Interviewer: What surface does the binder cover on our target, the bacterial holo-[acyl-carrier-protein] synthase?

Designer: A mostly helical patch where arginines border a group of aromatic and aliphatic side chains, with a strand and a loop alongside. The structures and outcomes are all computed, so they are predictions rather than measurements.

Interviewer: Here is the target: MICGVGIDLVDVERMERLLERWGERAVARLFTPSEIRHCRGKVNRAECFAARFAAKEALAKALGHGWCEHFRWLDVEVVTDRAGKPSFVISGITRELVLQKRVFLSMTHIKSHSAAIVVTEEC

And the starting minibinder: SAYEELQELYMMKYIVGPEIYKEGQAIYQDVKNNDYSEEEKEEADEKMEKLLDKAEEKLDELNQ

Predicted complex (target, then binder):
Amino acid sequence: MICGVGIDLVDVERMERLLERWGERAVARLFTPSEIRHCRGKVNRAECFAARFAAKEALAKALGHGWCEHFRWLDVEVVTDRAGKPSFVISGITRELVLQKRVFLSMTHIKSHSAAIVVTEEC
Amino acid sequence: SAYEELQELYMMKYIVGPEIYKEGQAIYQDVKNNDYSEEEKEEADEKMEKLLDKAEEKLDELNQ
């Protein structure tokens, strides 16, 4: 049974401004080392980071959480398989929010925006 | 612009907490809801830059 839906849209230029102004200090607080390595290898790294930011926002919305002690950004990692299909690896205290759920992620982008949708299903 | 600065603060709320972002929201809402002079808009931009500086200081503290 579907128990949550979240969607988010991130302006790529806004992500570019964050990367330029705050650099590694902010990036390391929002994205895992694996996500950083992945996005640094991309031609459009702001688009890559924007998509992952959107995915984490969408997950928070689907779970009914914003910023809180139980939803930690670094506990959530977006990974992609060989075909480019995205999914989450969720660890730490944040994992407790999804233990009895299936979590589905889709991401897309256009030049100006990255978007993500998350659907949660109660097992 | 004040909107663009607020968007940076929005992303930072997940790192430094929501209080600075809430202050920025109040400034942006005042600009949006009022017919400000160019001087008043410049004052609002200056306040927003001070909030970004505050957020940077908190980020530096967290990285120590």

How do they meet?

Designer: The binder's first helix lays Met11, Tyr14 and Ile15 against a hydrophobic area that includes the target's Leu18, Leu30, Phe53 and Trp73. Its third helix runs past the target's Arg21, Trp22, Arg25 and Arg29. Each design makes its swaps on the baseline, the best binder so far.

Interviewer: What comes of arginine in place of Glu49 and valine in place of Leu62?

Designer: Computed binding is about the same. Position 49 loses its salt bridge to the target's Arg21, while valine keeps the backbone hydrogen bond to the target's Arg29 and adds packing there. Neither swap is kept.

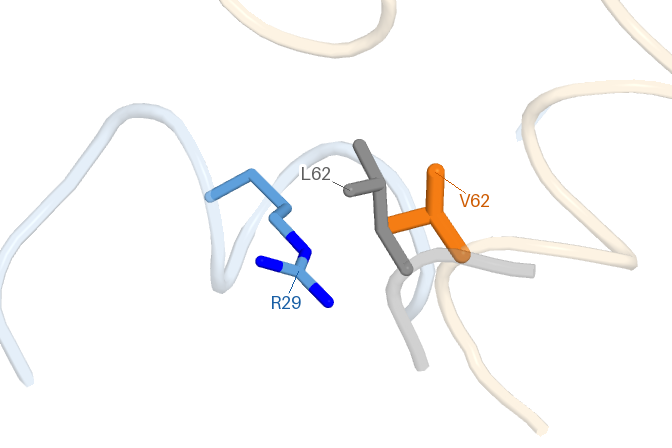
Valine in place of Leu62 beside Arg29, with the old side chain gray, the new one orange and target residues blue. Dashes in these pictures mark polar contacts in a single prediction; the text goes by what most predictions agree on, which may be fewer bonds.

Interviewer: And valine in place of Glu4, with isoleucine in place of Met11?

Designer: The modelled interaction holds level, so the baseline stays. Valine rests against the target's Arg17 instead of pairing with its charge. Isoleucine reaches less of the target than methionine but still touches Leu18 and Phe53, which may be enough.

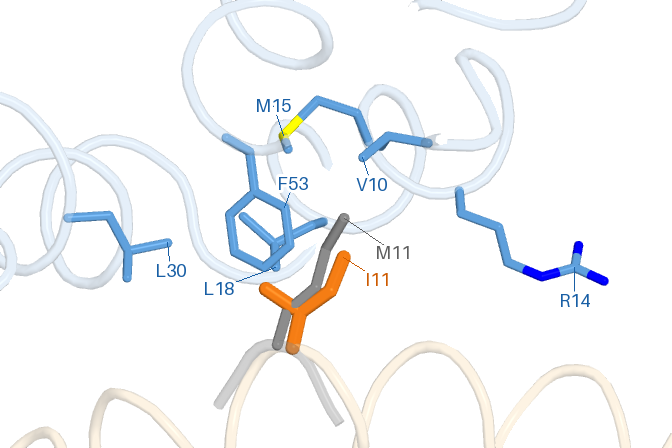
Isoleucine in place of Met11, with the target's Arg14, Met15, Leu18 and Phe53.

Interviewer: Suppose we put threonine in place of Tyr10 and glutamate in place of Met11.

Designer: That design underperforms badly in silico, and no reliable placement emerges. Tyrosine's hydrogen bond to the target's Glu57 is at stake, as is methionine's hydrophobic seat. Burying a carboxylate there is probably costly, though both swaps could contribute.

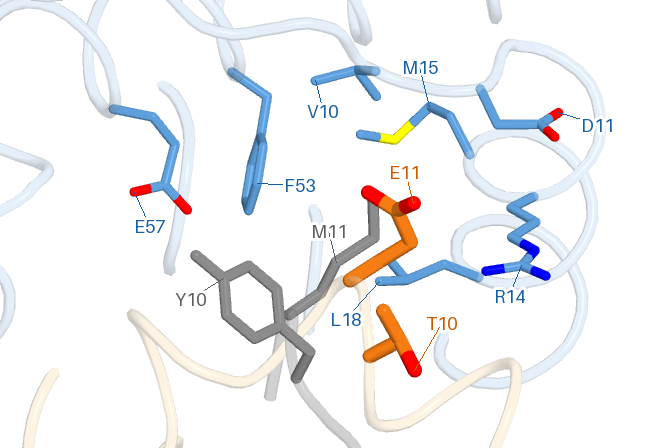
Threonine in place of Tyr10 and glutamate in place of Met11, near the target's Leu18, Phe53 and Glu57.

Interviewer: What about glutamate in place of Gln7 and valine in place of Tyr14?

Designer: Predicted affinity barely moves, and neither is adopted. Glutamate lies against the target's Arg14 as glutamine does. Valine gives up the hydrogen bond to the target's Glu57 but nestles among Leu30, Phe53, Trp67 and Trp73, so a ring seems optional here.

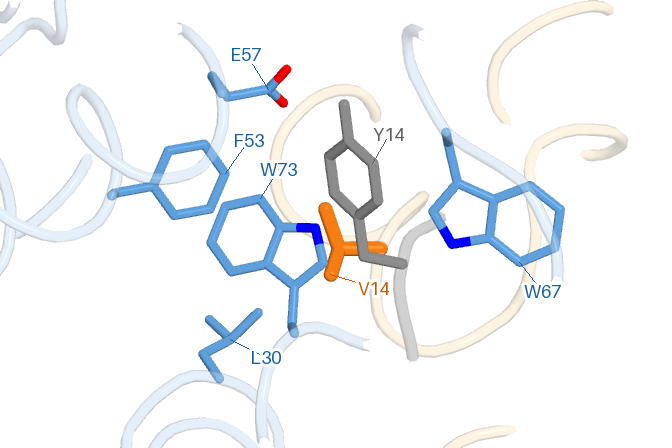
Valine in place of Tyr14, with the target's Leu30, Phe53, Glu57, Trp67 and Trp73.

Interviewer: Tyrosine in place of Lys13, and valine in place of Glu56?

Designer: Computed binding goes down, and the binder's position becomes uncertain. In the baseline, lysine only grazes the target's Trp67, whereas glutamate covers its Trp22 and pairs with its Arg25. Losing that acid is a plausible cause, but it isn't tested alone.

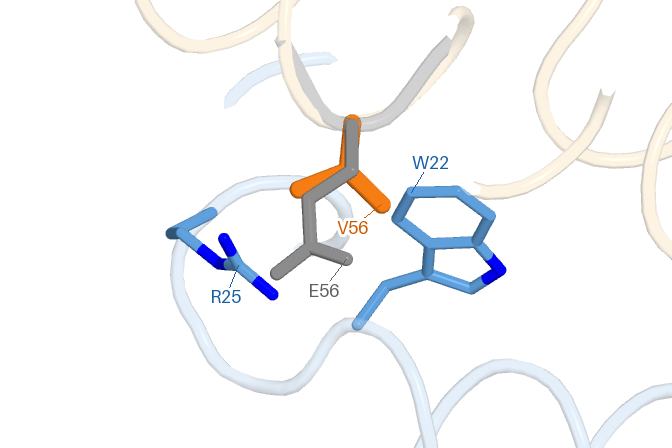
Valine in place of Glu56, laid onto the earlier pose beside the target's Trp22 and Arg25.

Interviewer: How does phenylalanine in place of Glu8 fare, with aspartate in place of Pro18?

Designer: It performs like the baseline, which stays. Phenylalanine trades salt bridges with the target's Arg17 and Arg21 for packing on Arg17, Leu18 and Trp22, suggesting that position 8 needn't be charged. Binder position 18 makes no lasting contact either way, and the third helix loses its hydrogen bonds to the target's Arg29.

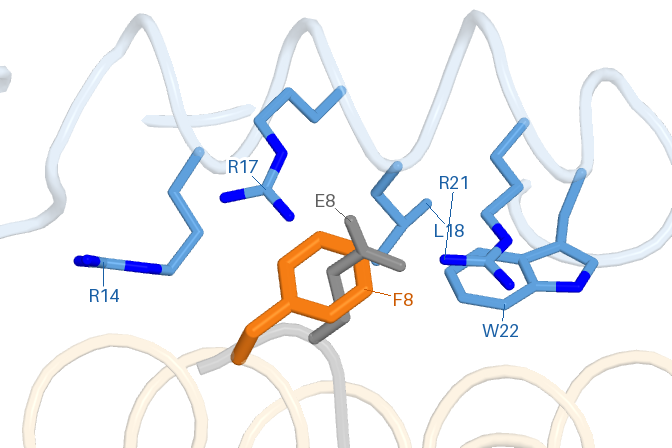
Phenylalanine in place of Glu8, with the target's Arg17, Leu18, Arg21 and Trp22.

Interviewer: And glutamine in place of Glu8, plus tryptophan in place of Met12?

Designer: The modelled interaction gets weaker, with no trustworthy pose. Glutamine cannot form glutamate's salt bridges and offers little hydrophobic surface in exchange. Tryptophan may also be too bulky where methionine meets the target's Trp22.

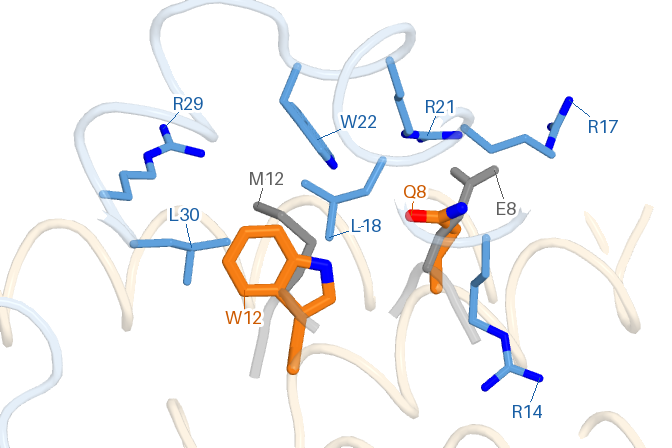
Glutamine in place of Glu8 and tryptophan in place of Met12, near the target's Arg17, Arg21 and Trp22.

Interviewer: Take lysine in place of Tyr10 and isoleucine in place of Met12.

Designer: No real change in affinity is expected, so neither carries forward. Lysine leaves the target's Glu57 and pairs with its Asp8, but also approaches its Lys61, where repulsion may offset the gain. Isoleucine maintains the contact with the target's Trp22.

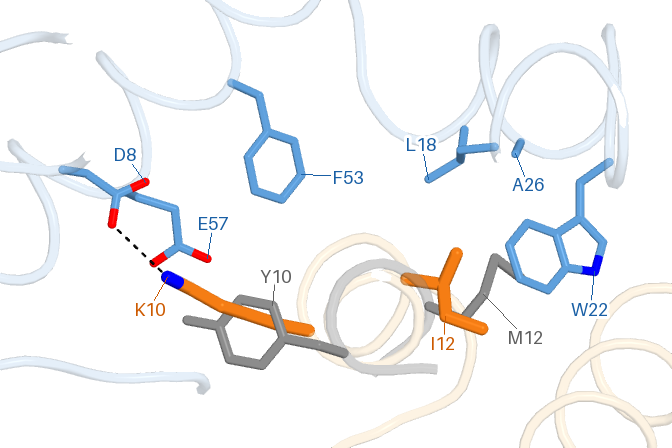
Lysine in place of Tyr10 and isoleucine in place of Met12, near the target's Asp8, Trp22 and Glu57.

Interviewer: What of aspartate in place of Glu4 and asparagine in place of Glu49?

Designer: Computed binding stays level, and the baseline stands. The shorter aspartate hardly reaches the target's Arg17, and asparagine lets go of its Arg21. Both original salt bridges appear dispensable.

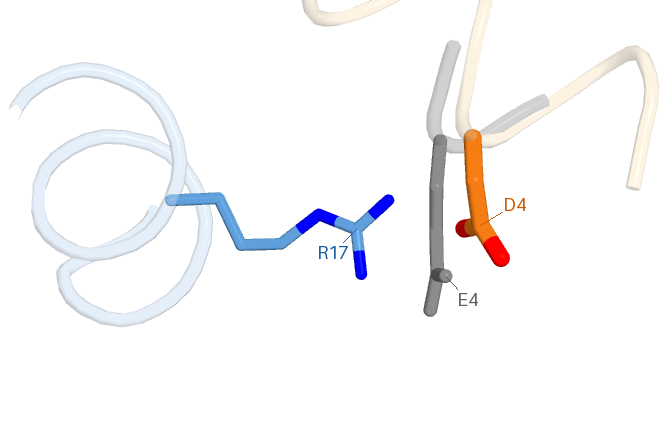
Aspartate in place of Glu4, beside the target's Arg17.

Interviewer: Arginine in place of Lys13, with aspartate in place of Asn63?

Designer: This design outperforms the baseline in silico and replaces it. Arginine forms a salt bridge to the target's Glu57 that lysine does not make. Aspartate turns a hydrogen bond with the target's Arg29 into salt bridges with Arg25 and Arg29. Both complement the local charge, and I can't divide the credit.

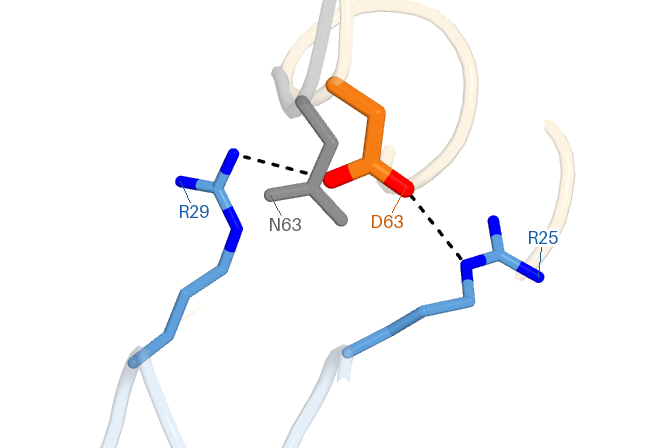
Aspartate in place of Asn63, with the target's Arg25 and Arg29.

Interviewer: From there, what about asparagine in place of Leu59 and serine in place of Leu62?

Designer: Those swaps are expected to reduce affinity. Both new residues hydrogen-bond to the target's Arg29, but position 59 stops packing on its Arg25, and the binder's Glu8 loses the target's Arg17. Small polar groups may be poor substitutes for leucine's hydrophobic cover.

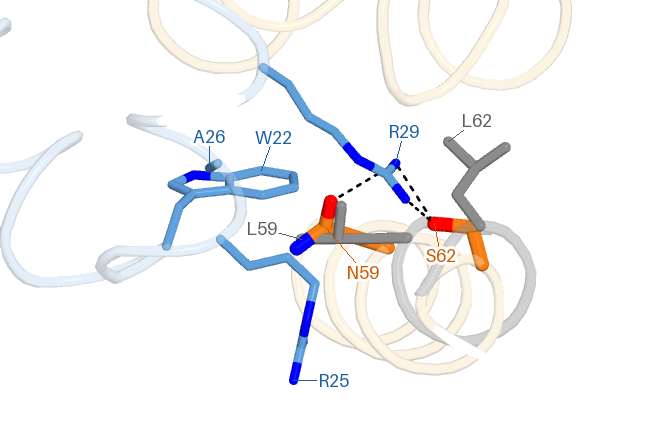
Asparagine in place of Leu59 and serine in place of Leu62, near the target's Trp22, Arg25 and Arg29.

Interviewer: And aspartate in place of Met11, with lysine in place of Arg13?

Designer: Computed binding drops. Aspartate pairs with the target's Arg14 but abandons Met15 and Phe53, while lysine loses the bridge to the target's Glu57. Both acids tried at position 11 appear in weaker designs, consistent with a preference for hydrophobic residues.

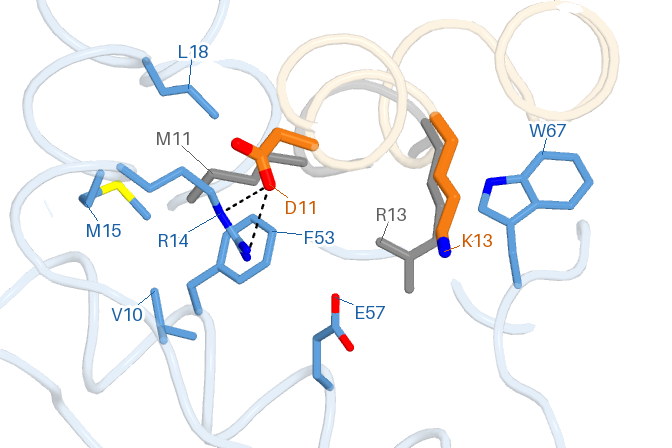
Aspartate in place of Met11 and lysine in place of Arg13, near the target's Arg14, Phe53 and Glu57.

Interviewer: What happens with aspartate in place of both Glu8 and Arg13?

Designer: The modelled interaction gets much weaker, and the binder finds no convincing position. An acid at 13 would face the target's Glu57, likely turning attraction into repulsion. At 8, aspartate may be too short to reach the target's Arg17, Arg21 and Trp22 as glutamate does.

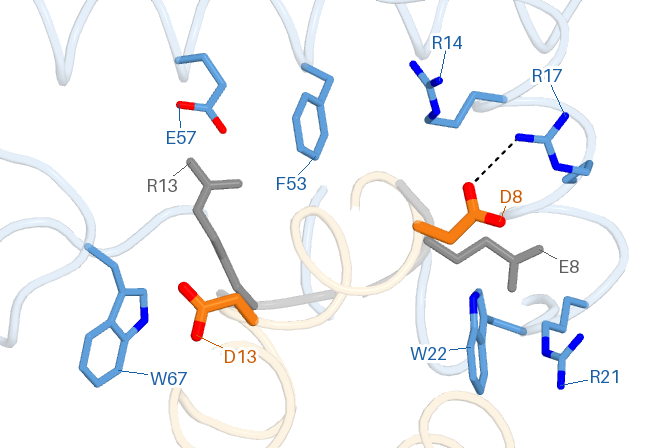
Aspartate in place of Glu8 and Arg13, near the target's Arg17, Arg21, Trp22 and Glu57.

Interviewer: Methionine in place of Glu8, and aspartate in place of Glu56?

Designer: That pair is expected to enhance affinity, and it becomes the baseline. Methionine exchanges salt bridges for packing along the target's Arg17, Arg21 and Trp22. Glu56 only packs on that tryptophan, whereas aspartate hydrogen-bonds to it and pairs with Arg21, as the binder's Asp53 now does too. The third helix may be taking over the charge pairing that position 8 gives up.

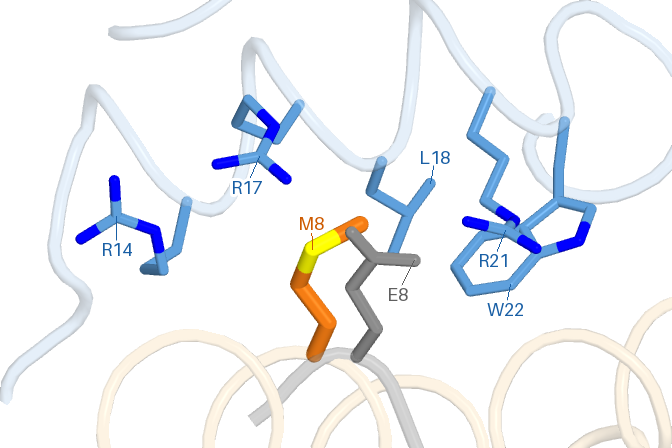
Methionine in place of Glu8, with the target's Arg17, Arg21 and Trp22.

Interviewer: How about glutamate in place of Tyr14 and glutamine in place of Leu52?

Designer: The design underperforms in silico. Glutamate still touches the target's Trp67 and Trp73, but loses the hydrogen bond to Glu57 and brings charge into a hydrophobic pocket. Glutamine loses leucine's packing on the target's Arg21. Either could be responsible.

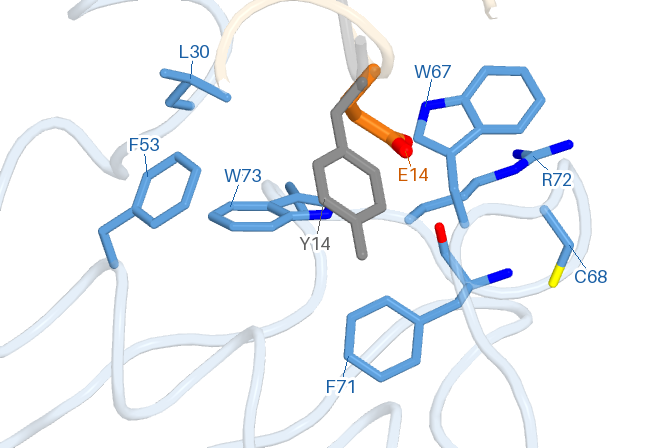
Glutamate in place of Tyr14, with the target's Leu30, Phe53, Trp67 and Trp73.

Interviewer: Tyrosine in place of Glu4, together with alanine in place of Asp56?

Designer: Computed binding falls sharply. Tyrosine leans on the target's Arg17, forfeiting a salt bridge with Arg14. Alanine loses both the bridge to the target's Arg21 and the hydrogen bond to Trp22. Since position 4 tolerates other swaps, I suspect the missing acid at 56.

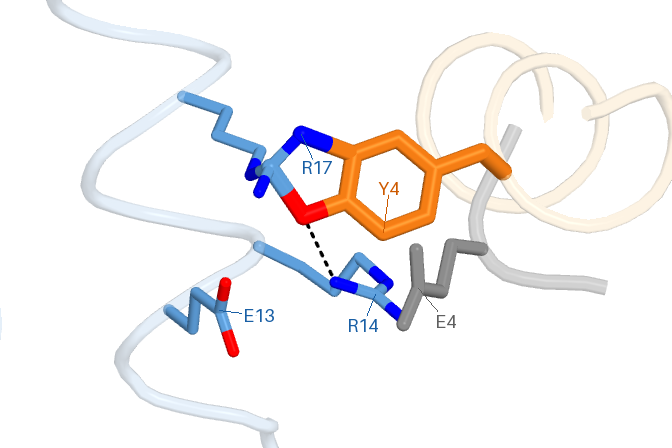
Tyrosine in place of Glu4, near the target's Glu13, Arg14 and Arg17.

Interviewer: And glutamate in place of Asp56, with asparagine in place of Asp63?

Designer: The modelled interaction is essentially unchanged, so both aspartates stay. Glutamate pairs with the target's Arg25 instead of Arg21, and asparagine replaces its predecessor's salt bridges with a hydrogen bond to Arg25's backbone. Either acid seems workable at 56, and charge at 63 may be optional.

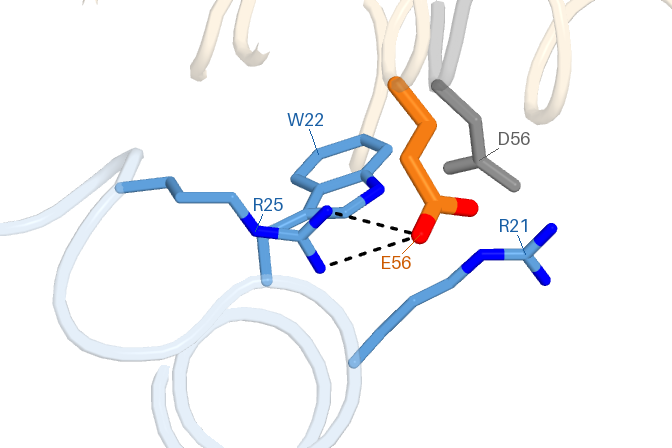
Glutamate in place of Asp56, with the target's Arg21, Trp22 and Arg25.

Interviewer: What about histidine in place of Leu59 and methionine in place of Leu62?

Designer: A large loss of affinity is predicted, and the binder's placement is unresolved. In the baseline, Leu59 fits against the target's Trp22, Arg25 and Arg29, with Leu62 also on Arg29. A polar ring may suit that spot poorly, though methionine could share the blame.

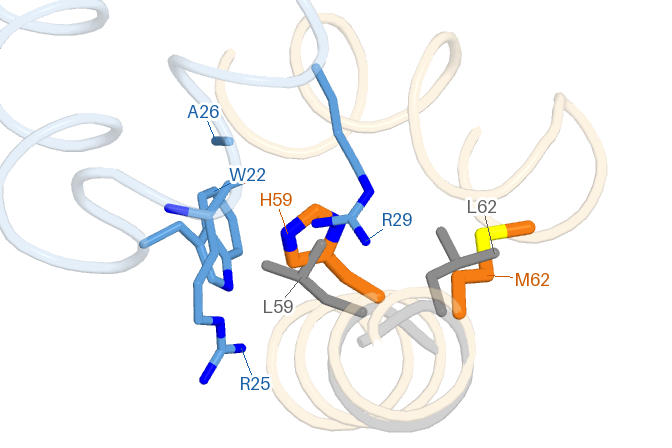
Histidine in place of Leu59 and methionine in place of Leu62, laid onto the earlier pose near the target's Trp22, Arg25 and Arg29.

Interviewer: And arginine in place of Tyr10, with valine in place of Tyr14?

Designer: Computed binding goes up, and both swaps are kept. Where Tyr10 merely rests on the target's Glu57, arginine pairs with Asp8 and Glu57 and hydrogen-bonds to the backbone of Leu9. Valine gives up Glu57 but adds the target's Leu30 and Phe53 to its tryptophan contacts. The earlier design with this valine is neutral, which hints at the arginine or the combination.

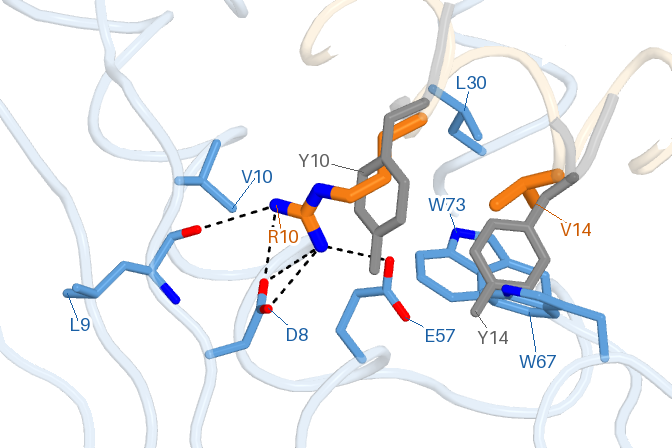
Arginine in place of Tyr10 and valine in place of Tyr14, near the target's Asp8, Leu9, Leu30, Glu57, Trp67 and Trp73.

Interviewer: Which design is best overall?

Designer: That one, which far outperforms the start in silico and has a confidently modelled interface. It carries Met8, Arg10, Arg13, Val14, Asp56 and Asp63, and reads: SAYEELQMLRMMRVIVGPEIYKEGQAIYQDVKNNDYSEEEKEEADEKMEKLLDKADEKLDELDQ

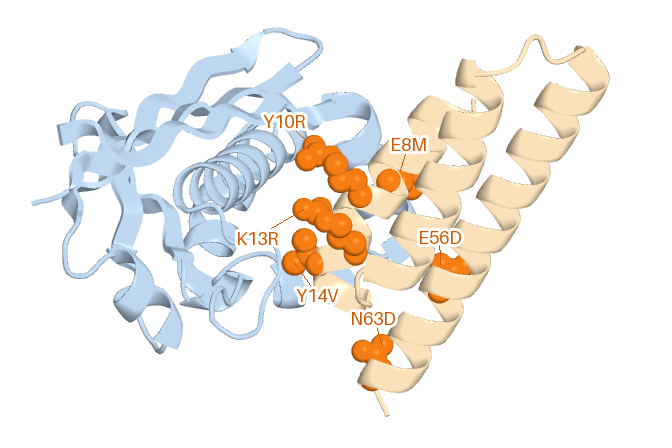
The final complex, with the target pale blue, the binder pale orange and side chains that differ from the start as orange spheres.

Interviewer: So what does this target want from a binder?

Designer: The predictions favor a hydrophobic face on the first helix, with Met11, Val14 and Ile15 covering the area around the target's Leu30 and Phe53, and Met8 and Met12 against its Trp22. Beside that face, they favor arginines at binder positions 10 and 13, facing the target's acidic Asp8 and Glu57 patch. On the third helix, they favor leucines at 52 and 59 among acids that meet the target's arginines, particularly an acid at 56. Binder positions 4 and 49 look forgiving. With the caution that every swap comes paired, the predictions argue against acids at 11, 13 or 14, polar residues at 59, and small nonpolar ones at 56.